Redesigning a nanobody against an archaeal DUF192 domain-containing protein

The target, a DUF192 domain-containing protein from Archaea: MALNNFTYTDERNKKRAIKVKRVSVFSTGLMFKRNSSPLLFDMGEYRTFSIHSLFCPRFKALWLDTEKKVVKIIDVKPWKLNLRGEGRYLLEIPLK

The starting nanobody: QVQLVESGGGLVQAGGSLRLSCAASGSTFIFDIMGWYRQAPGKQRDFLAVIAINGNTHYADSVKGRFTISRDNAKNTAYLQMNSLKVEDTAVYYCAAILRRVDFDLYWGQGTQVTVSS

In silico complex, binder last:
Amino acid sequence: MALNNFTYTDERNKKRAIKVKRVSVFSTGLMFKRNSSPLLFDMGEYRTFSIHSLFCPRFKALWLDTEKKVVKIIDVKPWKLNLRGEGRYLLEIPLK
Amino acid sequence: QVQLVESGGGLVQAGGSLRLSCAASGSTFIFDIMGWYRQAPGKQRDFLAVIAINGNTHYADSVKGRFTISRDNAKNTAYLQMNSLKVEDTAVYYCAAILRRVDFDLYWGQGTQVTVSS
């Protein structure tokens, strides 16, 4: 499984680079994972959507706009529903 | 159009058992998560149990050891085996299903009444 370099602009307007696994929106993502790489979801367009964290570890969720700038960050605890944001990309970074 | 249909509810004596079923219709997709909730009159809807597509489960503390969730992915059906039933288990039981984790829809069944008599 290959990791990809992904560059984004963080909430402080600084460029960041991170290695990610690109996954489809149909992926179970971080469900059942303990030591996953960061995951990148591409929605294909800027829109509002929700995620859940059932069966997931704790992670940071970043919604990114079409220019890959962070527009929302949530520190996600396990077993939560209705985690809502808007963006084109979702970046999920596992936390310890 | 996706519909979840519960069955297996009814009247049972305290100490007894019931098995609920939740069949999905109108969908060929296997849900990432299926689960069971219940709502007693005047109360909020309470979480009971969820089962993921890989078979992993999670239970509310109040039913752990008495209730068992299972699923048959080929039939797109979830089950709730309820043992050692108590009067306080009286409620409408709802099936829930989630197709995917990101950009998800939450589907609810119409509910099935379970009444536990002393």

No binding measurements enter this account; every structure and effect is a prediction. Numbering runs sequentially along each chain rather than by an antibody scheme.

The site had two neighbouring parts. The binder's CDR3 ran along the target strand carrying Phe49, Ser50 and Ile51 and on to His52, with hydrophobic side chains and the charged Arg47 and Glu92 nearby. CDR1 and CDR2 met target loops bearing Met31, Phe32, Leu54 and Phe55. The starting sequence was our first working design.

1. We begin with N56S, F104Y and L106M. Binder Asn56 lay against target Phe32 and Phe55, Phe104 rested on target Ser50, Ile51 and His52, and Leu106 had no steady partner. Benchmarked against the working design, the mutant ranked higher for predicted binding, and replaced it. Ser56 kept the same neighbours, Tyr104 added hydrogen bonds to target Ser50 and Asn82, and Met106 reached target Leu81. Either set of new contacts may have helped.

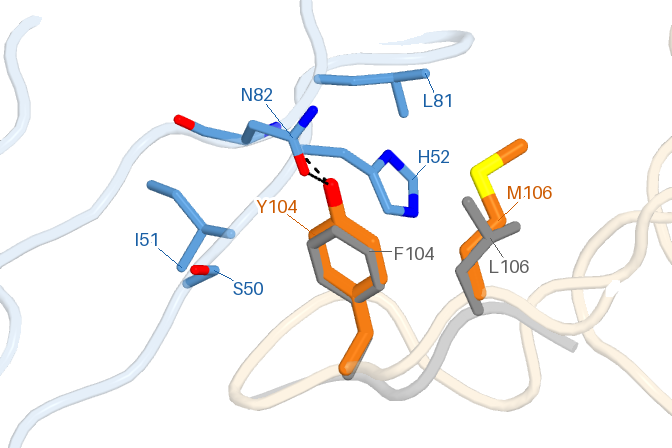
F104Y and L106M beside target Ser50, His52, Leu81 and Asn82, with old side chains gray, new ones orange and target residues blue. The close-ups each come from a single predicted structure, whose polar contacts are dashed; the text goes by what most predictions agree on, which may be fewer bonds.

2. Next came Y104L alone, replacing the tyrosine that bonded to target Asn82 and lay over Ser50, Ile51 and His52. Predicted recognition of the target improved, and this became the working design. Leucine kept the backbone bond to Ser50 and simply leaned on Asn82, while binder Tyr37 reached target Leu81. The bonds to Asn82 were evidently dispensable here; perhaps a smaller hydrophobic side chain let its neighbours settle.

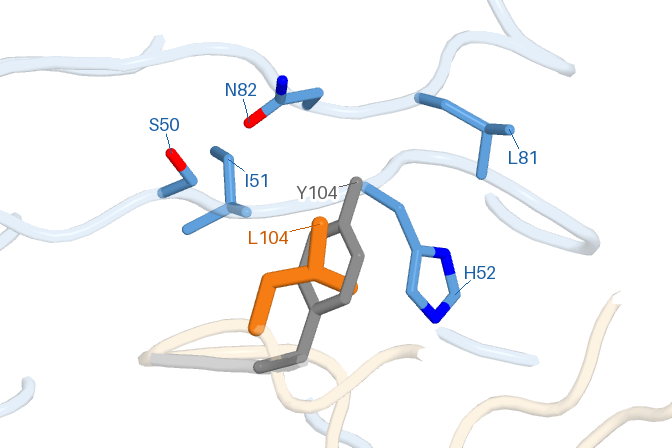
Y104L with target Ser50, Ile51, His52 and Asn82.

3. Now take S56D, D103E and L104D. Binder Ser56 touched target Phe55; Asp103 formed a salt bridge with target Arg47 and lay against Met43 and Phe49; Leu104 covered target Ser50, His52 and Asn82. So mutated, the binder was predicted to bind less strongly. Glu103 kept the bridge but lost the packing, and Asp104 held only Ser50. Putting a charge where a hydrophobic group had sat was probably costly, though no mutation was isolated.

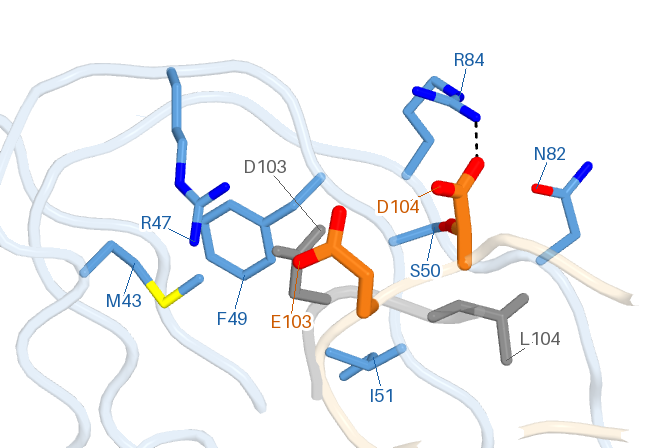
L104D and D103E with target Met43, Arg47, Phe49 and Ser50.

4. This mutant combined S56I, V102S and L104F. Alongside the contacts just described for Ser56 and Leu104, binder Val102 nestled among target Phe41, Ile51 and Leu90. One would expect the mutant to bind far more weakly than the working design. Ser102 traded that hydrophobic cluster for a hydrogen bond to the backbone of target Val25, and the backbone pairings at binder positions 101 and 104 vanished. Ile56 added target Phe32. The likeliest problem was a small polar group in a greasy pocket.

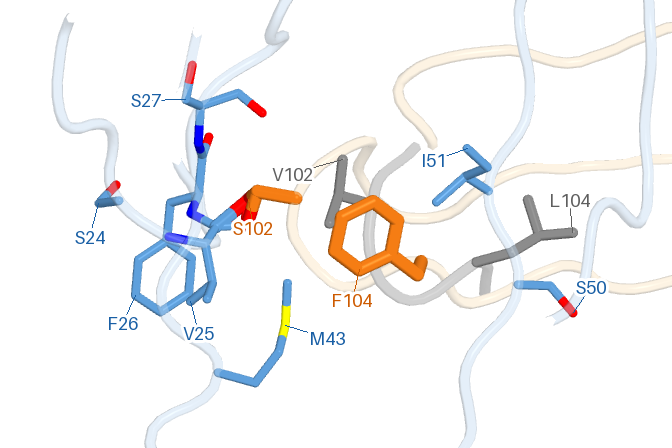
V102S and L104F with target Val25, Met43, Ser50 and Ile51.

5. Then came F29S, S56N and L104F. Binder Phe29 had no steady target contact, Ser56 touched target Phe55, and Leu104 sat by target Ser50, His52 and Asn82. For this mutant, the modelled interface bound worse. Ser29 likewise had no partner, Asn56 added target Phe32, and Phe104 exchanged Asn82 for Ile51, while binder Tyr37 lost target Leu81. Phenylalanine may have suited 104 less well than leucine, though F29S could also have disturbed CDR1.

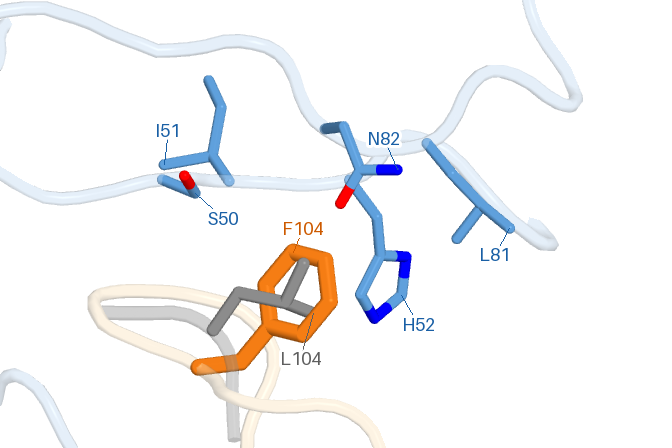
L104F with target Ser50, Ile51, His52 and Asn82.

6. Consider I33M, D103K and M106L. Binder Ile33 lay against target Met31, Leu54 and Phe55, Asp103 paired with target Arg47, and Met106 touched target Leu81. Against the working design, the mutant ranked far lower for predicted binding. Met33 and Leu106 kept their predecessors' partners, but Lys103 placed a positive charge beside Arg47. Turning attraction into repulsion was the most plausible cause.

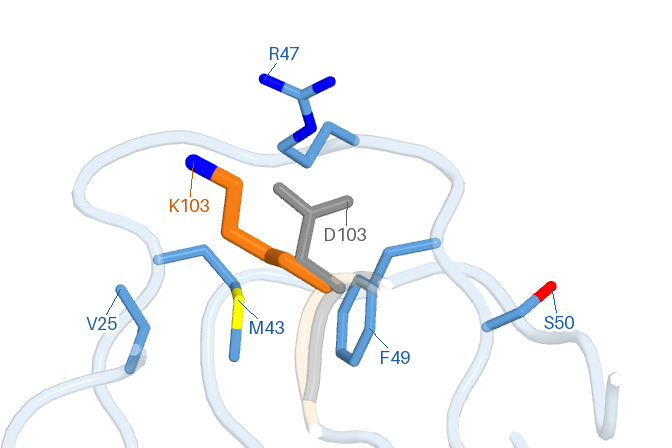
D103K with target Met43, Arg47 and Phe49.

7. The next mutations were D32L, V50F and A52I. Binder Asp32 grazed target Thr28, Val50 touched target Phe55, and Ala52 sat against target Phe32 and Phe55. Predicted recognition was far poorer than in the working design. The complex could not be placed with confidence, so we have no new contacts to read. Enlarging two residues that both faced Phe55 may have crowded it, but that is a guess.

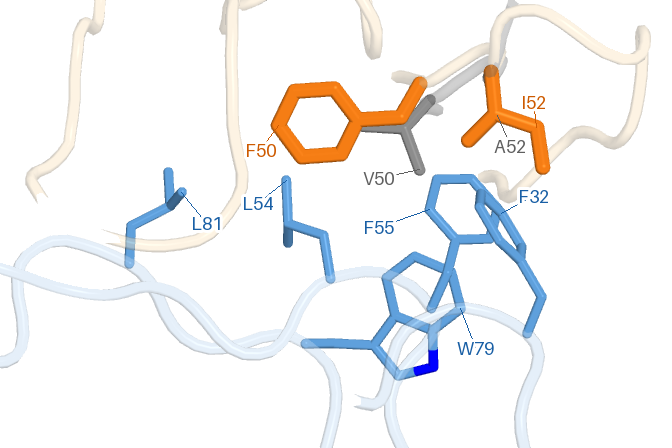
V50F and A52I with target Phe32, Leu54 and Phe55.

8. V102L enlarged the binder valine lodged among target Phe41, Ile51 and Leu90. With this mutation, the binder was predicted to hold the target less strongly. Leucine touched more of the target, adding Val25, Met43 and Phe49, yet neighbouring Arg101 lost its bond to target Thr28 and its backbone pairing with His52. The extra bulk probably shifted the loop, a reminder that more contact need not mean a better fit.

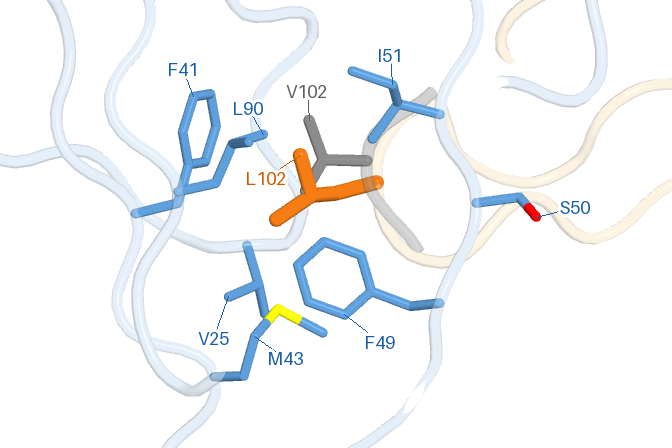
V102L with target Val25, Phe41, Met43, Phe49, Ile51 and Leu90.

9. Here D32L stood alone, replacing the aspartate that just brushed target Thr28. One would expect this mutant to bind about as tightly as the working design, which stayed unchanged. Leu32 met target Met31, while binder Arg101 swapped its hydrogen bond to Thr28 for simple contact. The position looked tolerant, which pointed to the CDR2 mutations as the trouble in mutant 7.

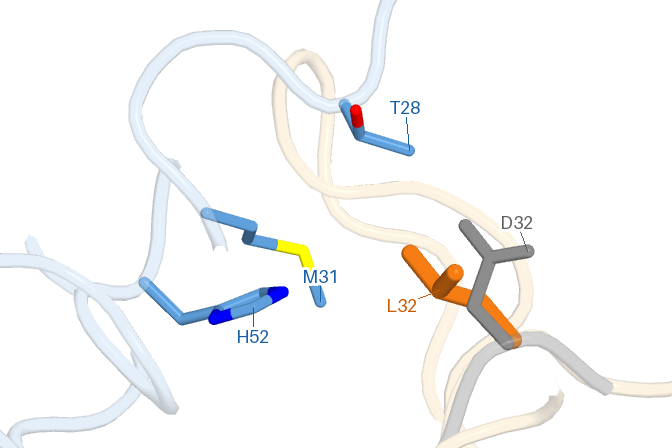
D32L with target Thr28, Met31 and His52.

10. We turn to V50F, R101K and L104Y. Binder Val50 touched target Phe55; Arg101 bonded to the target backbone at Thr28 and His52 and formed a salt bridge with Glu92; Leu104 lay by target Ser50, His52 and Asn82. The modelled interface bound better, giving a new working design. Phe50 spanned target Leu54 and Phe55, Lys101 kept the bonds to His52 and Glu92, and Tyr104 regained its bonds to Asn82. Since tyrosine had earlier lost to leucine, the gain probably arose at 50 or 101. With Phe50 accommodated, A52I became the main suspect in mutant 7.

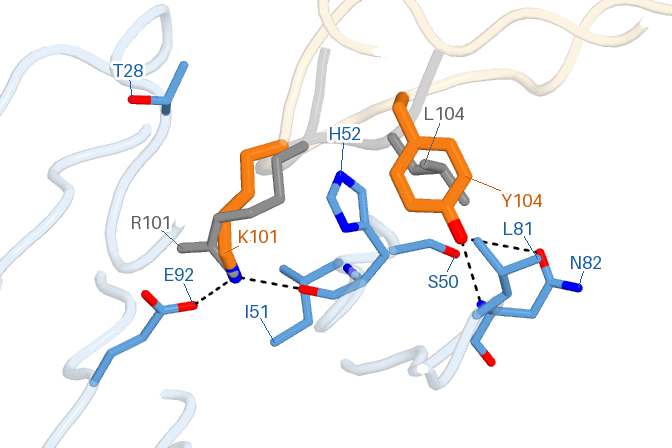
R101K and L104Y with target Thr28, His52, Asn82 and Glu92.

11. Next were F50A, A52S and R100N. Binder Phe50 covered target Leu54 and Phe55, Ala52 met target Phe32 and Phe55, and Arg100 rested on target Phe26. Set against the working design, the mutant ranked lower for predicted binding. Ala50 lost Leu54, Ser52 kept its neighbours, and Asn100 added a backbone hydrogen bond to target His52. Lost hydrophobic cover at 50 may have outweighed that bond.

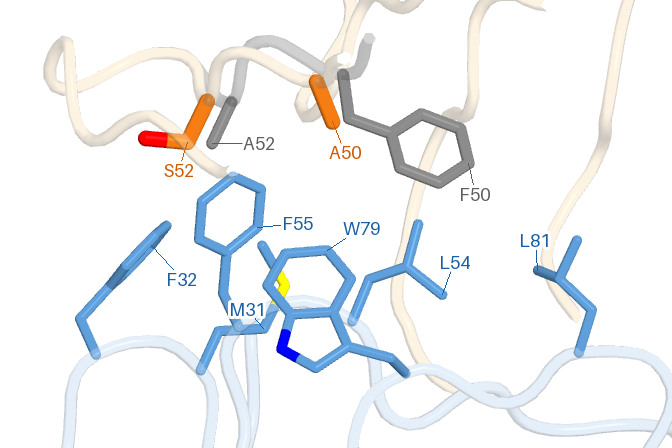
A52S and F50A with target Phe32, Leu54 and Phe55.

12. F50V, K101R and Y104F restored three starting residues. Binder Phe50 had been touching target Leu54 and Phe55, Lys101 target His52 and Glu92, and Tyr104 target Asn82, among others. Predicted recognition was much poorer than in the working design. Val50 gave up Leu54, and Phe104, lacking the hydroxyl, gave up Asn82, while Arg101 kept the salt bridge. The losses plausibly added up across both parts of the site.

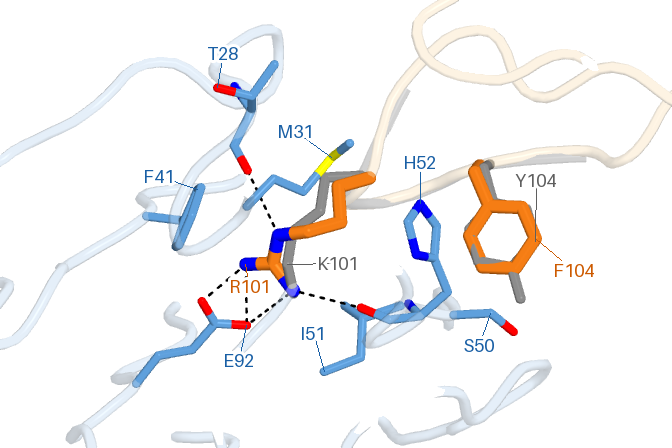
K101R and Y104F with target Thr28, Ser50, His52 and Glu92.

13. S56D put a negative charge where binder Ser56 met target Phe32 and Phe55. So changed, the binder was predicted to bind about as strongly, and we stayed with serine. Aspartate kept both neighbours, suggesting a position at the rim, where a charge could remain in water. That also made S56D an unlikely culprit in mutant 3.

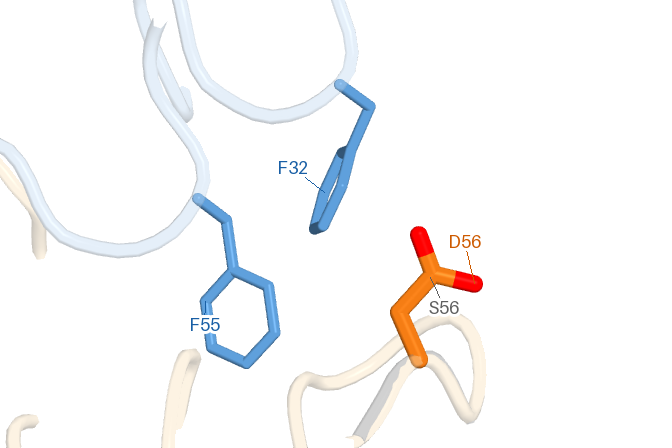
S56D with target Phe32 and Phe55.

14. Now take H58Y, K101R and Y104F. Binder His58 lay against target Phe55 and Trp79, Lys101 engaged target His52 and Glu92, and Tyr104 bonded to target Asn82. One would expect this mutant to bind more weakly than the working design. Tyr58 kept histidine's partners and Arg101 kept the bridge, while Phe104 touched target Leu81 but lost Asn82. The two CDR3 mutations, shared with mutant 12, were probably responsible, though we cannot separate them.

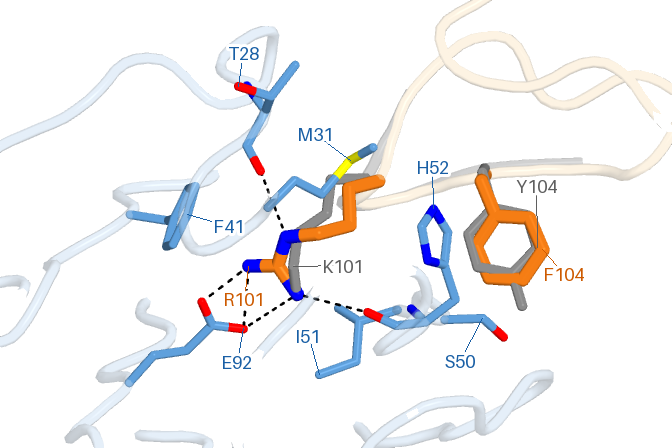
K101R and Y104F with target Thr28, Ile51, His52 and Glu92.

15. Then came I33T, R100K and K101A. Binder Ile33 contacted target Met31, Leu54 and Phe55, Arg100 touched target Phe26, and Lys101 reached across Met31 and His52 to target Glu92. For this mutant, the modelled interface bound worse. Lys100 stayed on Phe26, but Thr33 retained only Leu54, and Ala101 only His52. Losing either the hydrophobic packing or the salt bridge could explain the drop.

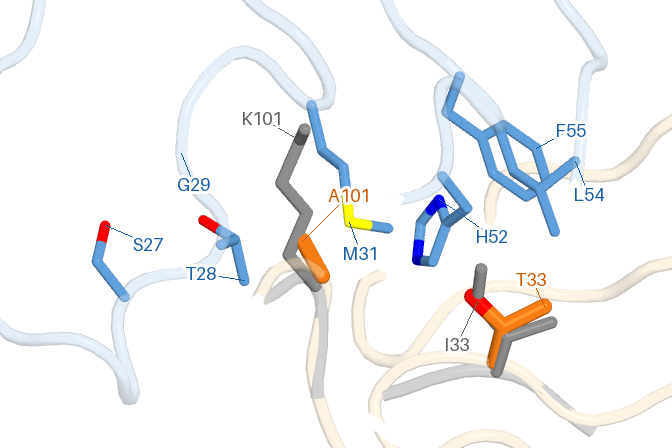
K101A and I33T with target Thr28, Met31, His52, Leu54 and Phe55.

16. F50G removed the binder ring that lay on target Leu54 and Phe55. Benchmarked against the working design, the mutant ranked far lower for predicted binding. Glycine scarcely reached Phe55. This time the effect belonged to position 50 alone, probably because the hydrophobic patch was left uncovered, although glycine may also have loosened the binder's strand.

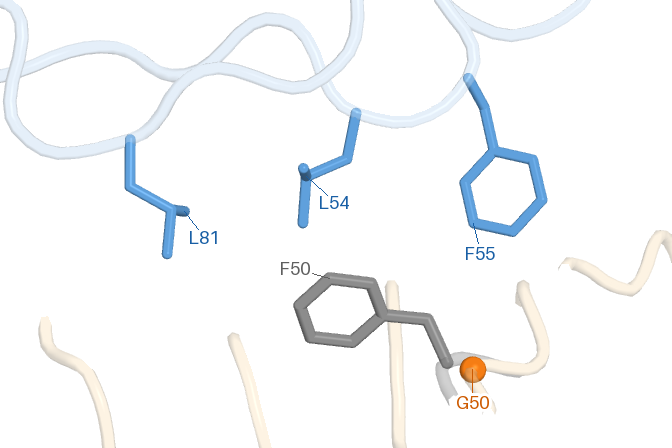
F50G with target Leu54, Phe55 and Leu81.

17. F50V replaced the same ring, on target Leu54 and Phe55, with the original valine. Predicted recognition was poorer than in the working design. Valine held Phe55 but missed Leu54. So phenylalanine beat valine, and glycine fell furthest, as expected if the patch rewarded hydrophobic bulk. This supported a real contribution from V50F in mutant 10.

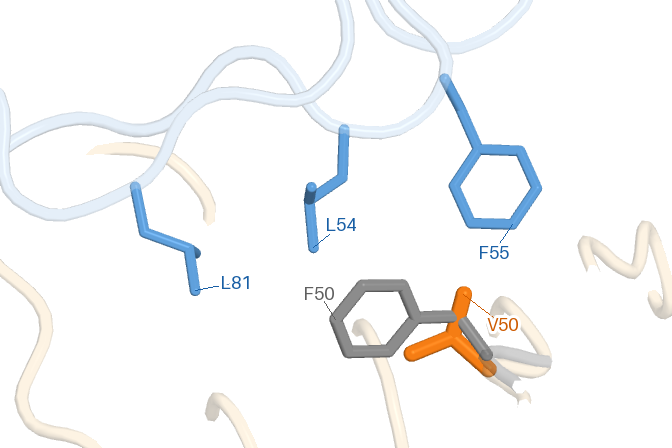
F50V with target Leu54 and Phe55.

18. S56R put a long, positive side chain where binder Ser56 touched target Phe32 and Phe55. With it, the binder was predicted to bind about as strongly, and the working design stood. Arginine kept the same partners. With either charge tolerated, this position seemed to matter little.

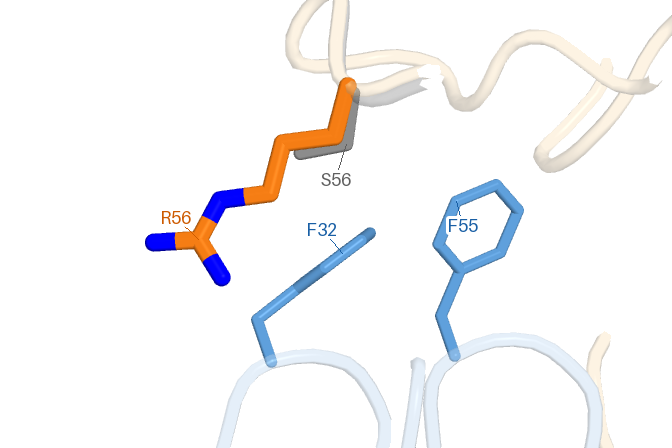
S56R with target Phe32 and Phe55.

19. R100G removed the binder side chain resting on target Phe26. One would expect this mutant to bind more tightly than the working design, and it was adopted. Gly100 lost Phe26 but made a backbone hydrogen bond to target His52, and Tyr104 gained target Leu81. Asn100 had made such a bond in mutant 11, where other mutations may have masked any benefit. Shedding the long, charged side chain perhaps let CDR3 settle closer.

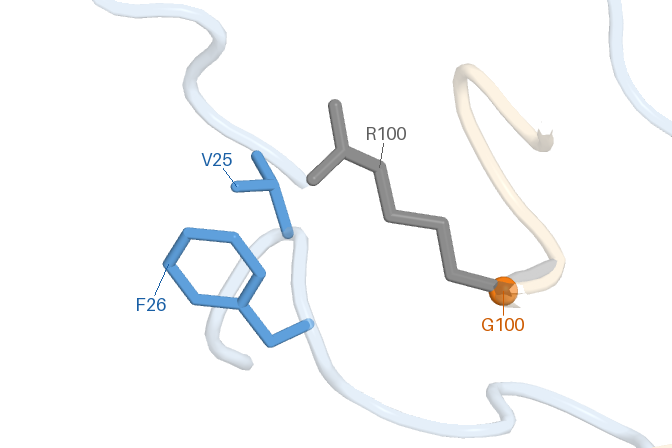
R100G with target Val25 and Phe26.

That last mutant was the best overall, with a confidently modelled interface and far better predicted binding than the start. It carried V50F, N56S, R100G, R101K, F104Y and L106M.

Its sequence: QVQLVESGGGLVQAGGSLRLSCAASGSTFIFDIMGWYRQAPGKQRDFLAFIAINGSTHYADSVKGRFTISRDNAKNTAYLQMNSLKVEDTAVYYCAAILGKVDYDMYWGQGTQVTVSS

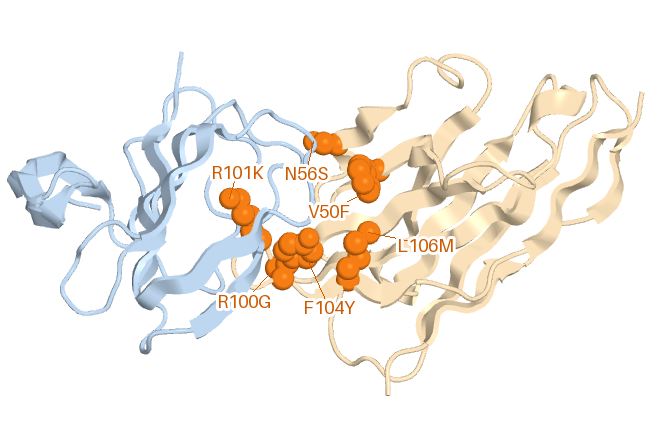
The whole final complex, with the target pale blue, the binder pale orange and side chains that differ from the start as orange spheres.

So what did this target want? The predictions favored a CDR3 paired with the target backbone at Ser50 and His52. Along that loop they favored glycine at 100, a positive residue at 101 facing target Glu92, a compact valine at 102 in the hydrophobic pocket, and aspartate at 103 facing target Arg47. Position 104 took leucine or tyrosine; leucine won their only direct comparison, and lysine's edge over arginine at 101 was never isolated. Met106 supplied contact with target Leu81.

On the target's Leu54 and Phe55 patch, the predictions favored a large hydrophobic ring at binder position 50, flanked by Ile33 and a small Ala52, while positions 32 and 56 were permissive. They argued most directly against shrinking 50 or enlarging 102. On the weaker evidence of combined mutations, they also argued against a polar residue at 102, a positive charge at 103, aspartate or phenylalanine at 104, and bulk at 52.